# A helical minibinder against a fungal membrane protein

An aspartate lies among the mostly nonpolar side chains of this binding site, offering a polar partner on a surface otherwise rich in leucine, valine and alanine. The target is an integral membrane protein from the fungal group leotiomyceta, possibly only one domain of it, and the binder is a 63-residue minibinder.

Target sequence: MSQAHPFFHNTSLALSVFPLLFGVNAMFRPTAHLQALGFPLHDEPTAKKLNLALMRIWSVRNLSVGFLLALIWNTGDERLMAKGLGAGVAMSLTDGFVSRLLTGGGETQHWIFPPVVAVVMAGLYGWFD

Starting binder sequence: DEVVKILKVQIKILKELIDIAEEVREKSAGSSIGIRELIEFILEAFESNKEFKEELLEKELAQ

Structure prediction before any mutation:
């Protein structure tokens, strides 16, 4: 039987790049990121500042997930990696649902990767051994 | 309603992420000071996000 786990473990590291990119984009371009998620831009200065602060909190969470996945990869623990991927994608999916419910759109970035992550998680659990 | 259910799920997911980060902290105890500081930052970020979502949940339930 071939061992496929190192392939899926390394693919998990590659997937960690996307939360990092999304977090950096939200940190440095919060208005553009809010528009991409479908959030309305408020003209009222206090509400606009609050929305931008909330987007920065979201971006820090995404950066943290990306760095966490990279750190898990460094430990070599495949079970922990699968758990981290699952928690991260579940969070992204629920963020997409919240964005859709509140704004009616802007969730594409949260929904593109779940099938890919599911396959990688199955591989980490040994489904393809 | 649906927003409340999603917030509850997100809070549970953040608890799982914190547990995972704590395991990484334990496995990285012999690592460089920069890695250990990054892990602590990650834990703080997850906990702050969880507390924020718990506040949102309370406001939604109070409507």
């Amino acid at each position: 039987m071939s061992q496929a786990h190192p392939f899926f473990h390394n693919t998990s590291l590659a997937l960690s790049v996307f939360p990092l990119l999304f977090g950096v984009n939200a940190m440095f371009r919060p208005t553009a990121h809010l528009q991409a998620l479908g959030f309305p831009l408020h003209d009222e200065p206090t509400a606009k500042k609050l929305n931008l602060a909330l987007m920065r909190i979201w971006s820090v969470r995404n950066l943290s997930v990306g760095f966490l996945l990279a750190l898990i990869w460094n430990t070599g623990d495949e079970r922990l990696m699968a758990k981290g991927l699952g928690a991260g994608v579940a969070m992204s999916l629920t963020d997409g649902f919240v964005s859709r419910l509140l704004t009616g759109g802007g969730e594409t970035q949260h929904w593109i990767f779940p099938p890919v992550v599911a396959v990688v998680m199955a591989g980490l659990y040994g489904w393809f051994d | 309603d649906e927003v409340v259910k999603i917030l509850k799920v997100q809070i549970k997911i953040l608890k799982e992420l914190i547990d995972i980060a704590e395991e990484v902290r334990e496995k990285s105890a012999g690592s460089s000071i920069g890695i250990r500081e990054l892990i602590e930052f990650i834990l703080e970020a997850f906990e702050s996000n969880k507390e924020f979502k718990e506040e949102l949940l309370e406001k939604e339930l109070a409507q």

All structures and outcomes here are computed predictions, and none comes from an experiment. At each step a script makes substitutions in the incumbent, the best design so far, and the variant is compared with it.

The aspartate is the target's Asp95, and in the starting model it shares the binder's Gln10 with Thr94, both forming hydrogen bonds to it. The binder's first helix runs from Ile6, on target Phe97 and Val98, past target Met91 and Ala87, to Lys27, which forms a salt bridge with target Asp77. Its second helix lays Leu38, Ile39, Ile42 and Phe46 along the target's stretch from Ser64 to Leu71.

## The Leu68 patch and the Ala87 surface

Step 1, E16N/V24S, underperforms badly in silico, and the model finds no reliable placement for the binder. In the incumbent, Glu16 only grazes the target's Lys83 and Ala87, while Val24 rests against its Leu68 and Ile72. A small polar serine would cover those aliphatic side chains poorly, so it is the likelier cause, although the pair cannot be separated.

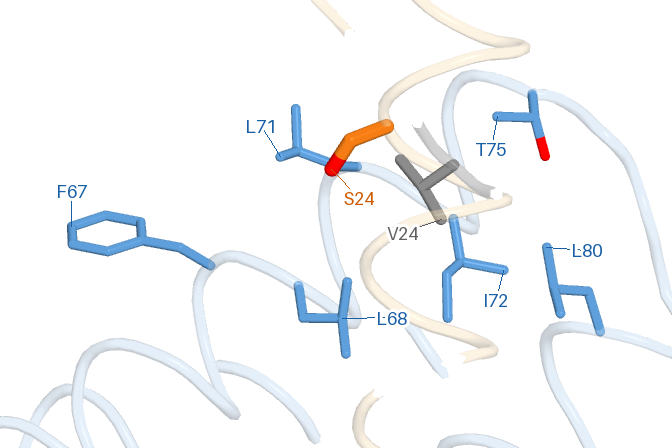
V24S laid onto the earlier design's pose near target Leu68, Leu71 and Ile72, with the old side chain in gray, the new one in orange and target residues in blue. These views use one predicted model apiece and draw its polar contacts as dashes; only those that persist from model to model count as bonds in the text.

Step 2, I13V/I42K, is far inferior by the score and also leaves the binding mode uncertain. The binder's Ile13 normally covers target Ala87, Ala90 and Met91, and its Ile42 sits against Ser64, Phe67 and Leu68. Valine only shortens a nonpolar side chain, whereas lysine brings a charge to a greasy patch with no acid to pair with.

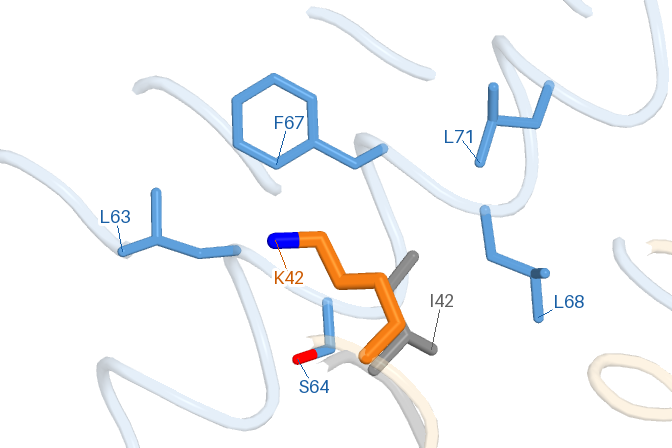
I42K, shown with target Ser64, Phe67, Leu68 and Leu71.

Step 3, I13V/E16T, comes out about level in the prediction, and the starting design stays. Val13 reaches the same target residues as isoleucine, and Thr16 makes no consistent contact. The binder's Val24 slips off target Ile72 and its Ile39 off Leu71, at no evident cost. Since Val13 is tolerated here, Lys42 is the probable cause of the loss in step 2.

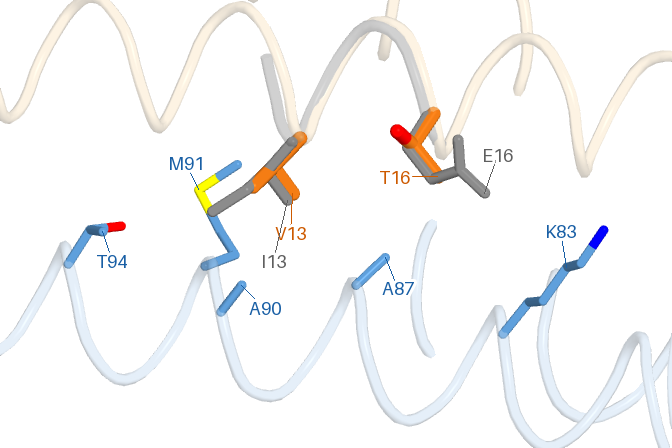
I13V/E16T, shown with target Lys83, Ala87, Ala90 and Met91.

In step 4, Q10T/I13H, predicted affinity falls and no dependable pose emerges. Threonine is probably too short to reproduce the hydrogen bonds from Gln10 to target Thr94 and Asp95. Histidine puts a polar ring where Ile13 met the target's alanines and Met91. Either could account for the result.

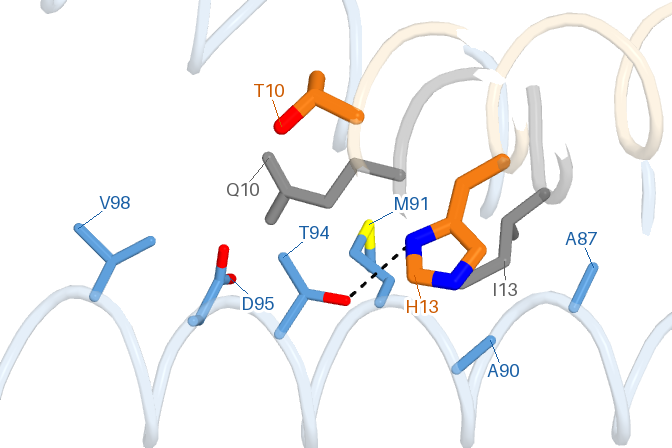
Q10T/I13H, shown with target Ala87, Ala90, Met91, Thr94 and Asp95.

## The two ends of the first helix and the Phe67 edge

Step 5, I6V/K27R, leaves predicted affinity essentially unchanged and is not kept. Ile6 lay against target Phe97 and Val98, while the shorter valine only brushes Thr94 and Val98. At the other end, Arg27 preserves the salt bridge to target Asp77 and the contact with Thr75, and also leans on Asp77. Both ends seem to allow a conservative swap, unless a small loss and a small gain are cancelling.

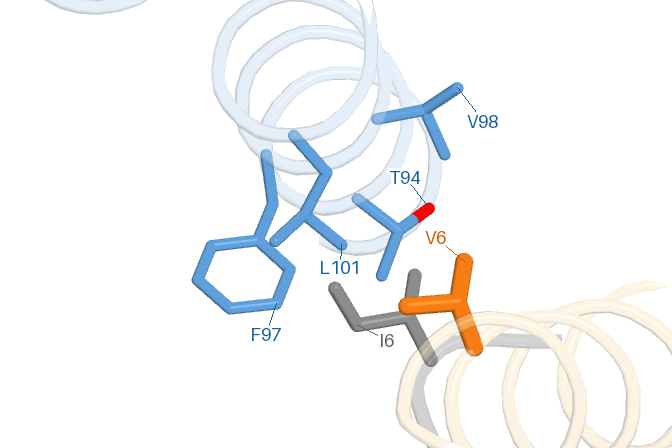
I6V, shown with target Thr94, Phe97, Val98 and Leu101.

Step 6, A21R/L38F, is expected to be a much weaker binder, and the model cannot settle on a complex. The binder's Ala21 sits at the fringe of target Leu68, and its Leu38 fits against Phe67 and Leu71. Both replacements are bulkier and one is charged, so crowding is a reasonable guess at either position.

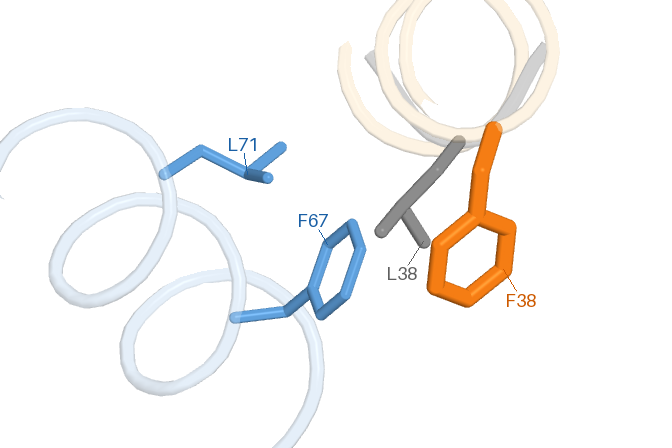
L38F, shown with target Phe67 and Leu71.

## Around Met91, Thr94 and Asp95

Step 7, Q10Y/L14Y, outperforms the incumbent by a wide margin in silico and replaces it. Tyr10 keeps a hydrogen bond to target Asp95, gives up the one to Thr94, and lies against Thr94 and Val98 where glutamine lay against Met91 and Thr94. Tyr14 retains leucine's contact with target Met91 and extends to Arg61.

Tyrosine plausibly suits this area because its ring covers nonpolar surface while its hydroxyl tolerates charged neighbours, though the share of each substitution is unknown. The gain comes even as the binder's Ile13 leaves target Ala87, Ile39 leaves Leu71, and Glu23 moves near the like-charged Asp77.

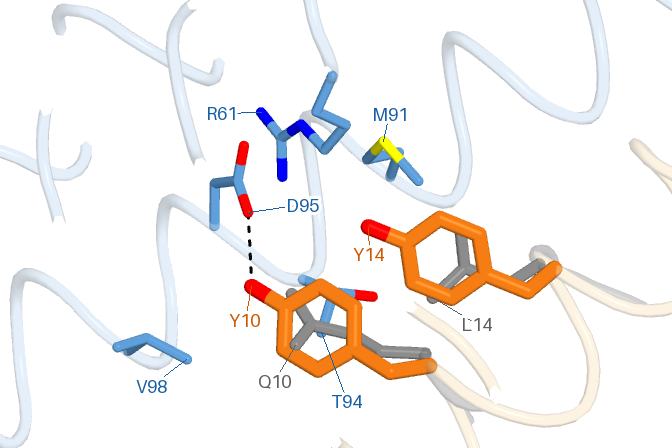
Q10Y/L14Y, shown with target Arg61, Met91, Thr94, Asp95 and Val98.

Step 8, I13H/A21F, comes out far behind in the prediction, with no trustworthy pose. Histidine displaces the isoleucine that covers target Ala90 and Met91, and phenylalanine adds a large ring where Ala21 just reached target Leu68. This is another loss involving His13, and another involving a large residue at binder position 21, so both remain suspect.

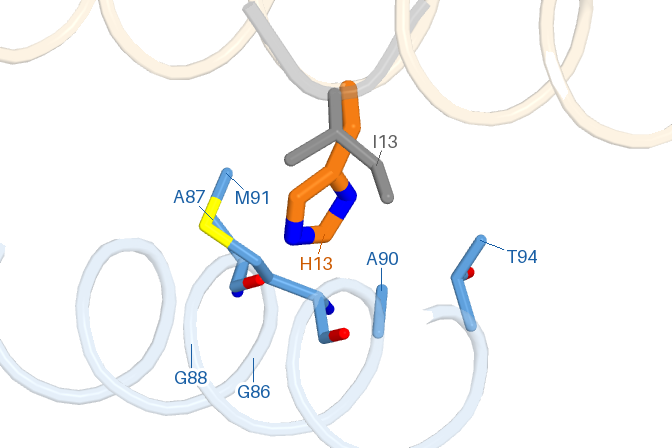
I13H laid onto the earlier design's pose near target Ala87, Ala90, Met91 and Thr94.

With V9A/E22K in step 9, predicted affinity rises, and the variant becomes the incumbent. The binder's Val9 rested on target Thr94, which alanine hardly reaches, and neither Glu22 nor Lys22 has a lasting contact with the target. The contacts do not explain the gain. Alanine favors helices more than valine does, and the charge reversal alters the binder's surface, but these are only possibilities.

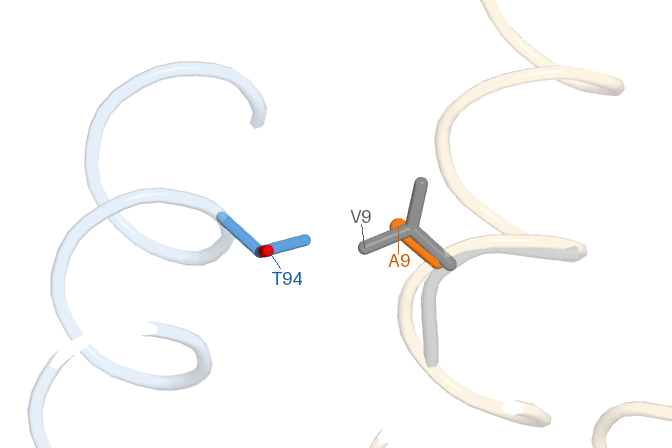
V9A, shown with target Thr94.

Step 10, Y10Q/Y14L, is inferior by the score, so both tyrosines stay. This reversal restores the hydrogen bonds from Gln10 to target Thr94 and Asp95, along with the contact between Ile13 and target Ala87. It gives up the reach of position 10 to target Val98 and of position 14 to Arg61. The broader coverage of the rings appears to be worth more than the recovered hydrogen bond.

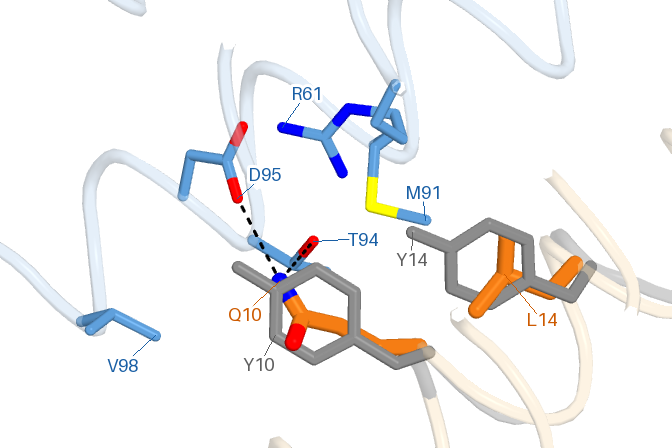
Y10Q/Y14L, shown with target Arg61, Met91, Thr94, Asp95 and Val98.

## Ala87 and the Asp95 neighbourhood

Step 11, E16L/N49D, is expected to be a stronger binder and is carried forward. Leu16 settles onto target Ala87, where glutamate only skimmed Ala87 and Lys83, and the binder's Tyr10 now also meets target Met91. Asp49, like the asparagine before it, makes only glancing contact with target Ile57. New nonpolar packing by Leu16 is the more visible explanation, but a contribution from Asp49 cannot be excluded.

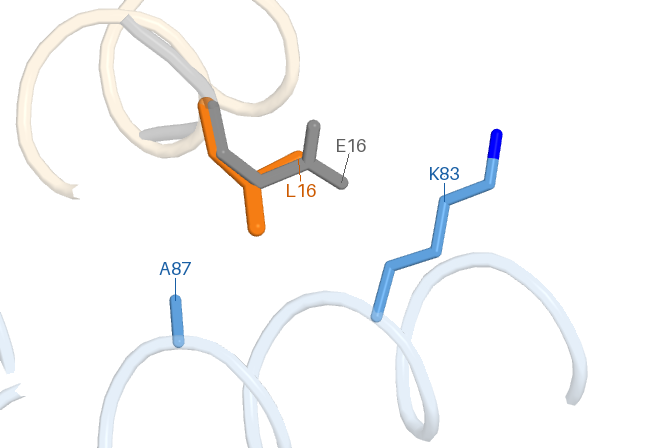
E16L, shown with target Lys83 and Ala87.

Step 12, Y10K/L16I, underperforms heavily in silico. Lys10 forms a salt bridge with target Asp95 and a hydrogen bond to Thr94, but it loses Val98 and brings its charge close to the target's Arg61. Ile16 scarcely reaches target Ala87. Elsewhere, the binder's Glu2 and Ile6 pick up target Leu101 and Ile13 regains Ala87, while Ile20 loses Leu68. Repulsion from Arg61 and thinner packing may both contribute, and the salt bridge does not rescue the variant.

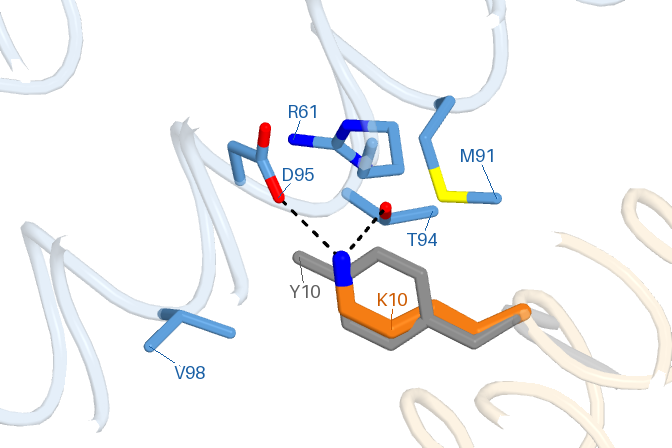
Y10K, shown with target Arg61, Met91, Thr94, Asp95 and Val98.

Step 13, Y10Q/L16E, comes out behind in the prediction. Gln10 touches target Met91 and hydrogen-bonds to Thr94, but lacks tyrosine's hold on Asp95 and Val98. Glu16 returns to the fringe of target Lys83 and Ala87. The binder's Ile6 trades target Val98 for Leu101, and Ile13 again meets Ala87. Tyr14 and Asp49 are both still present, so the loss shows that Tyr10, Leu16 or both matter beyond those two.

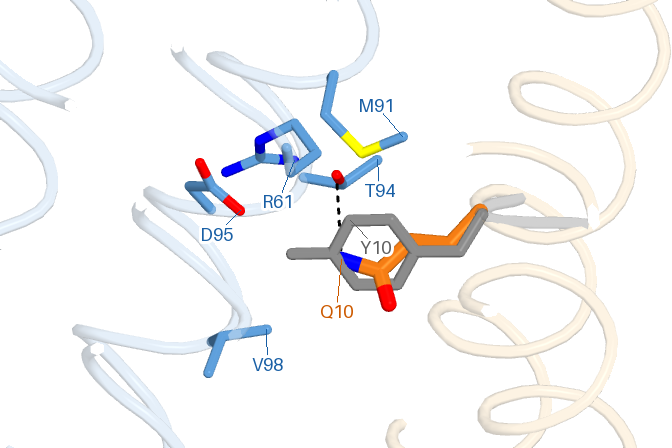
Y10Q, shown with target Arg61, Met91, Thr94, Asp95 and Val98.

## The Phe97 and Val98 end, Ser64 and Ala90

For step 14, I6F/A45N, predicted affinity falls. Phe6 keeps target Phe97 and Val98 and adds Leu101, and Asn45 hydrogen-bonds to target Ser64, where alanine only brushed Val60 and Ser64. However, the binder's Tyr10 loses target Met91 and its Tyr14 loses Arg61. The larger side chains may shift the binder enough to loosen the tyrosines, so local gains need to be weighed against changes across the interface.

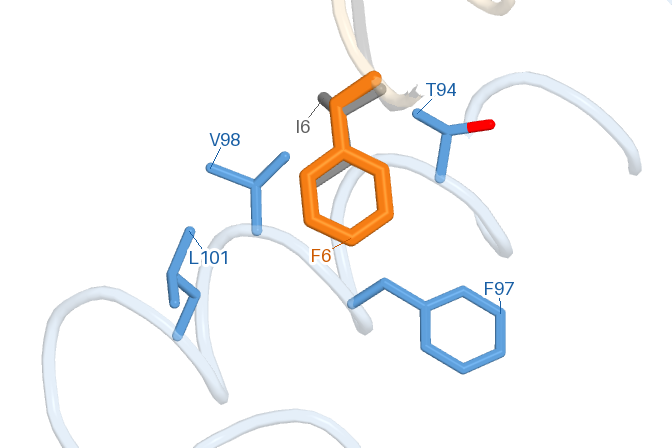
I6F, shown with target Thr94, Phe97, Val98 and Leu101.

Step 15, I6V/Y10N, is markedly inferior by the score. Asn10 only grazes target Thr94, with neither the hydrogen bond to Asp95 nor the packing on Met91 and Val98, and Val6 lightly touches Val98 and Leu101. The binder's Tyr14 also leaves target Met91 and Phe41 leaves Val60, although Val24 gains Leu71 and Ile72. Val6 was tolerated in step 5, on an earlier background, which points to the short asparagine as the main problem.

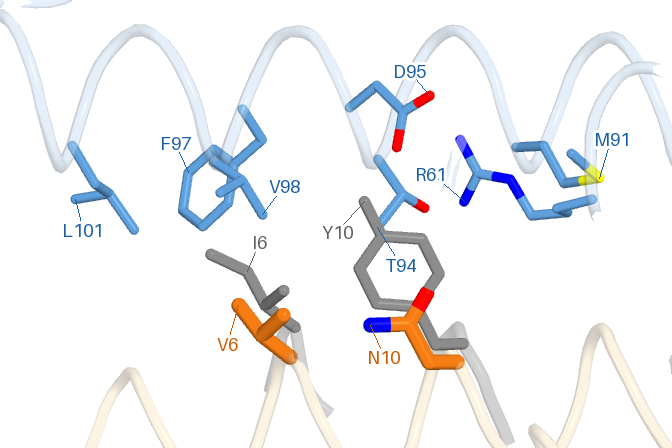
I6V/Y10N, shown with target Met91, Thr94, Asp95, Phe97, Val98 and Leu101.

Step 16, I13P/F46W, is expected to be a far weaker binder. Pro13 still touches target Ala90 and Met91 and adds Thr94, while Trp46 meets the same Ser64, Val65 and Leu68 as phenylalanine. The binder's Ile6 and Leu17 gain contacts, but its Ile20 loses target Leu68 and Ile72, and Phe41 loses Val60. Proline lacks the backbone NH that a helix needs and may distort the first helix, though the bulk of tryptophan could also pry the surfaces apart.

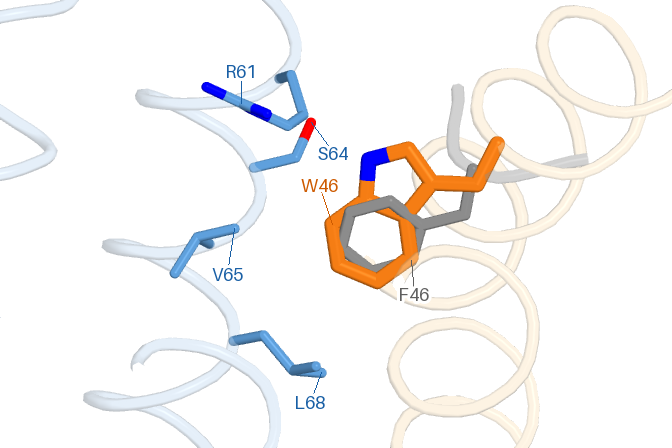
F46W, shown with target Arg61, Ser64, Val65 and Leu68.

Step 17, I6T/I13E, falls well behind in the prediction, a large loss. Thr6 keeps target Val98 but loses Phe97. Glu13 stays on target Ala90 and Met91 and hydrogen-bonds to Thr94, which may be poor compensation for placing a carboxylate on a nonpolar surface. The binder's Glu2, Leu17 and Val24 gain contacts, while Tyr10 loses target Met91, Ile20 loses Leu68 and Phe41 loses Val60. Both substitutions make a hydrophobic contact polar, and neither can be singled out.

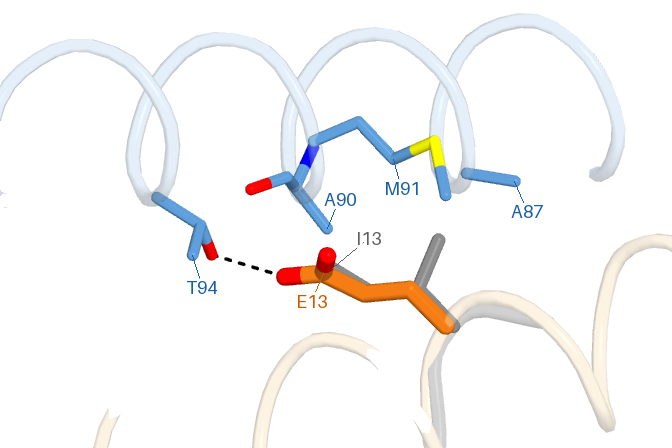
I13E, shown with target Ala87, Ala90, Met91 and Thr94.

## The resulting design and what the target favors

The best design overall is the incumbent from step 11, carrying V9A/Q10Y/L14Y/E16L/E22K/N49D. It is far superior to the starting design by the score, and its interface is predicted with confidence.

Final binder sequence: DEVVKILKAYIKIYKLLIDIAKEVREKSAGSSIGIRELIEFILEAFESDKEFKEELLEKELAQ

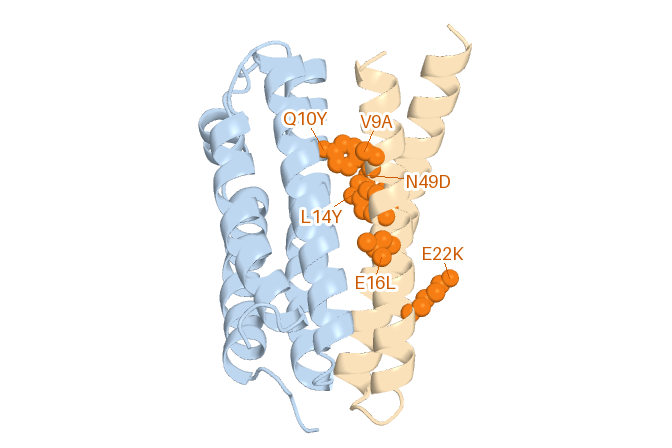
The whole final complex, with the target in pale blue, the binder in pale orange and the side chains that differ from the start as orange spheres.

The predictions favor tyrosines at binder positions 10 and 14, the pair behind the largest gain. Tyr10 covers target Met91, Thr94 and Val98 while hydrogen-bonding to Asp95, and Tyr14 spans Met91 and Arg61. Along the same helix they favor aliphatic side chains: Ile6 on target Phe97 and Val98, Ile13 on Ala90 and Met91, and Leu16 and Leu17 on Ala87. Valine appears tolerable at 6 and 13, and either lysine or arginine at 27 can pair with target Asp77.

The other part of the modelled interface centres on target Leu68, met by the binder's Ile20, Val24, Ile42 and Phe46, with Leu38 on Phe67 and Leu71 and Phe41 on Val60. These positions are best kept hydrophobic and near their present size. Ala9, Lys22 and Asp49 belong to improved variants, but have no clear role at the interface.

The predictions disfavor variants with a short polar residue or lysine at binder position 10, histidine, glutamate or proline at 13, serine at 24, or lysine at 42. The same holds for added bulk at 6, 21, 38 and 46, although every one of these warnings rests on paired substitutions. Across the steps, a new hydrogen bond or salt bridge does not make up for lost nonpolar coverage.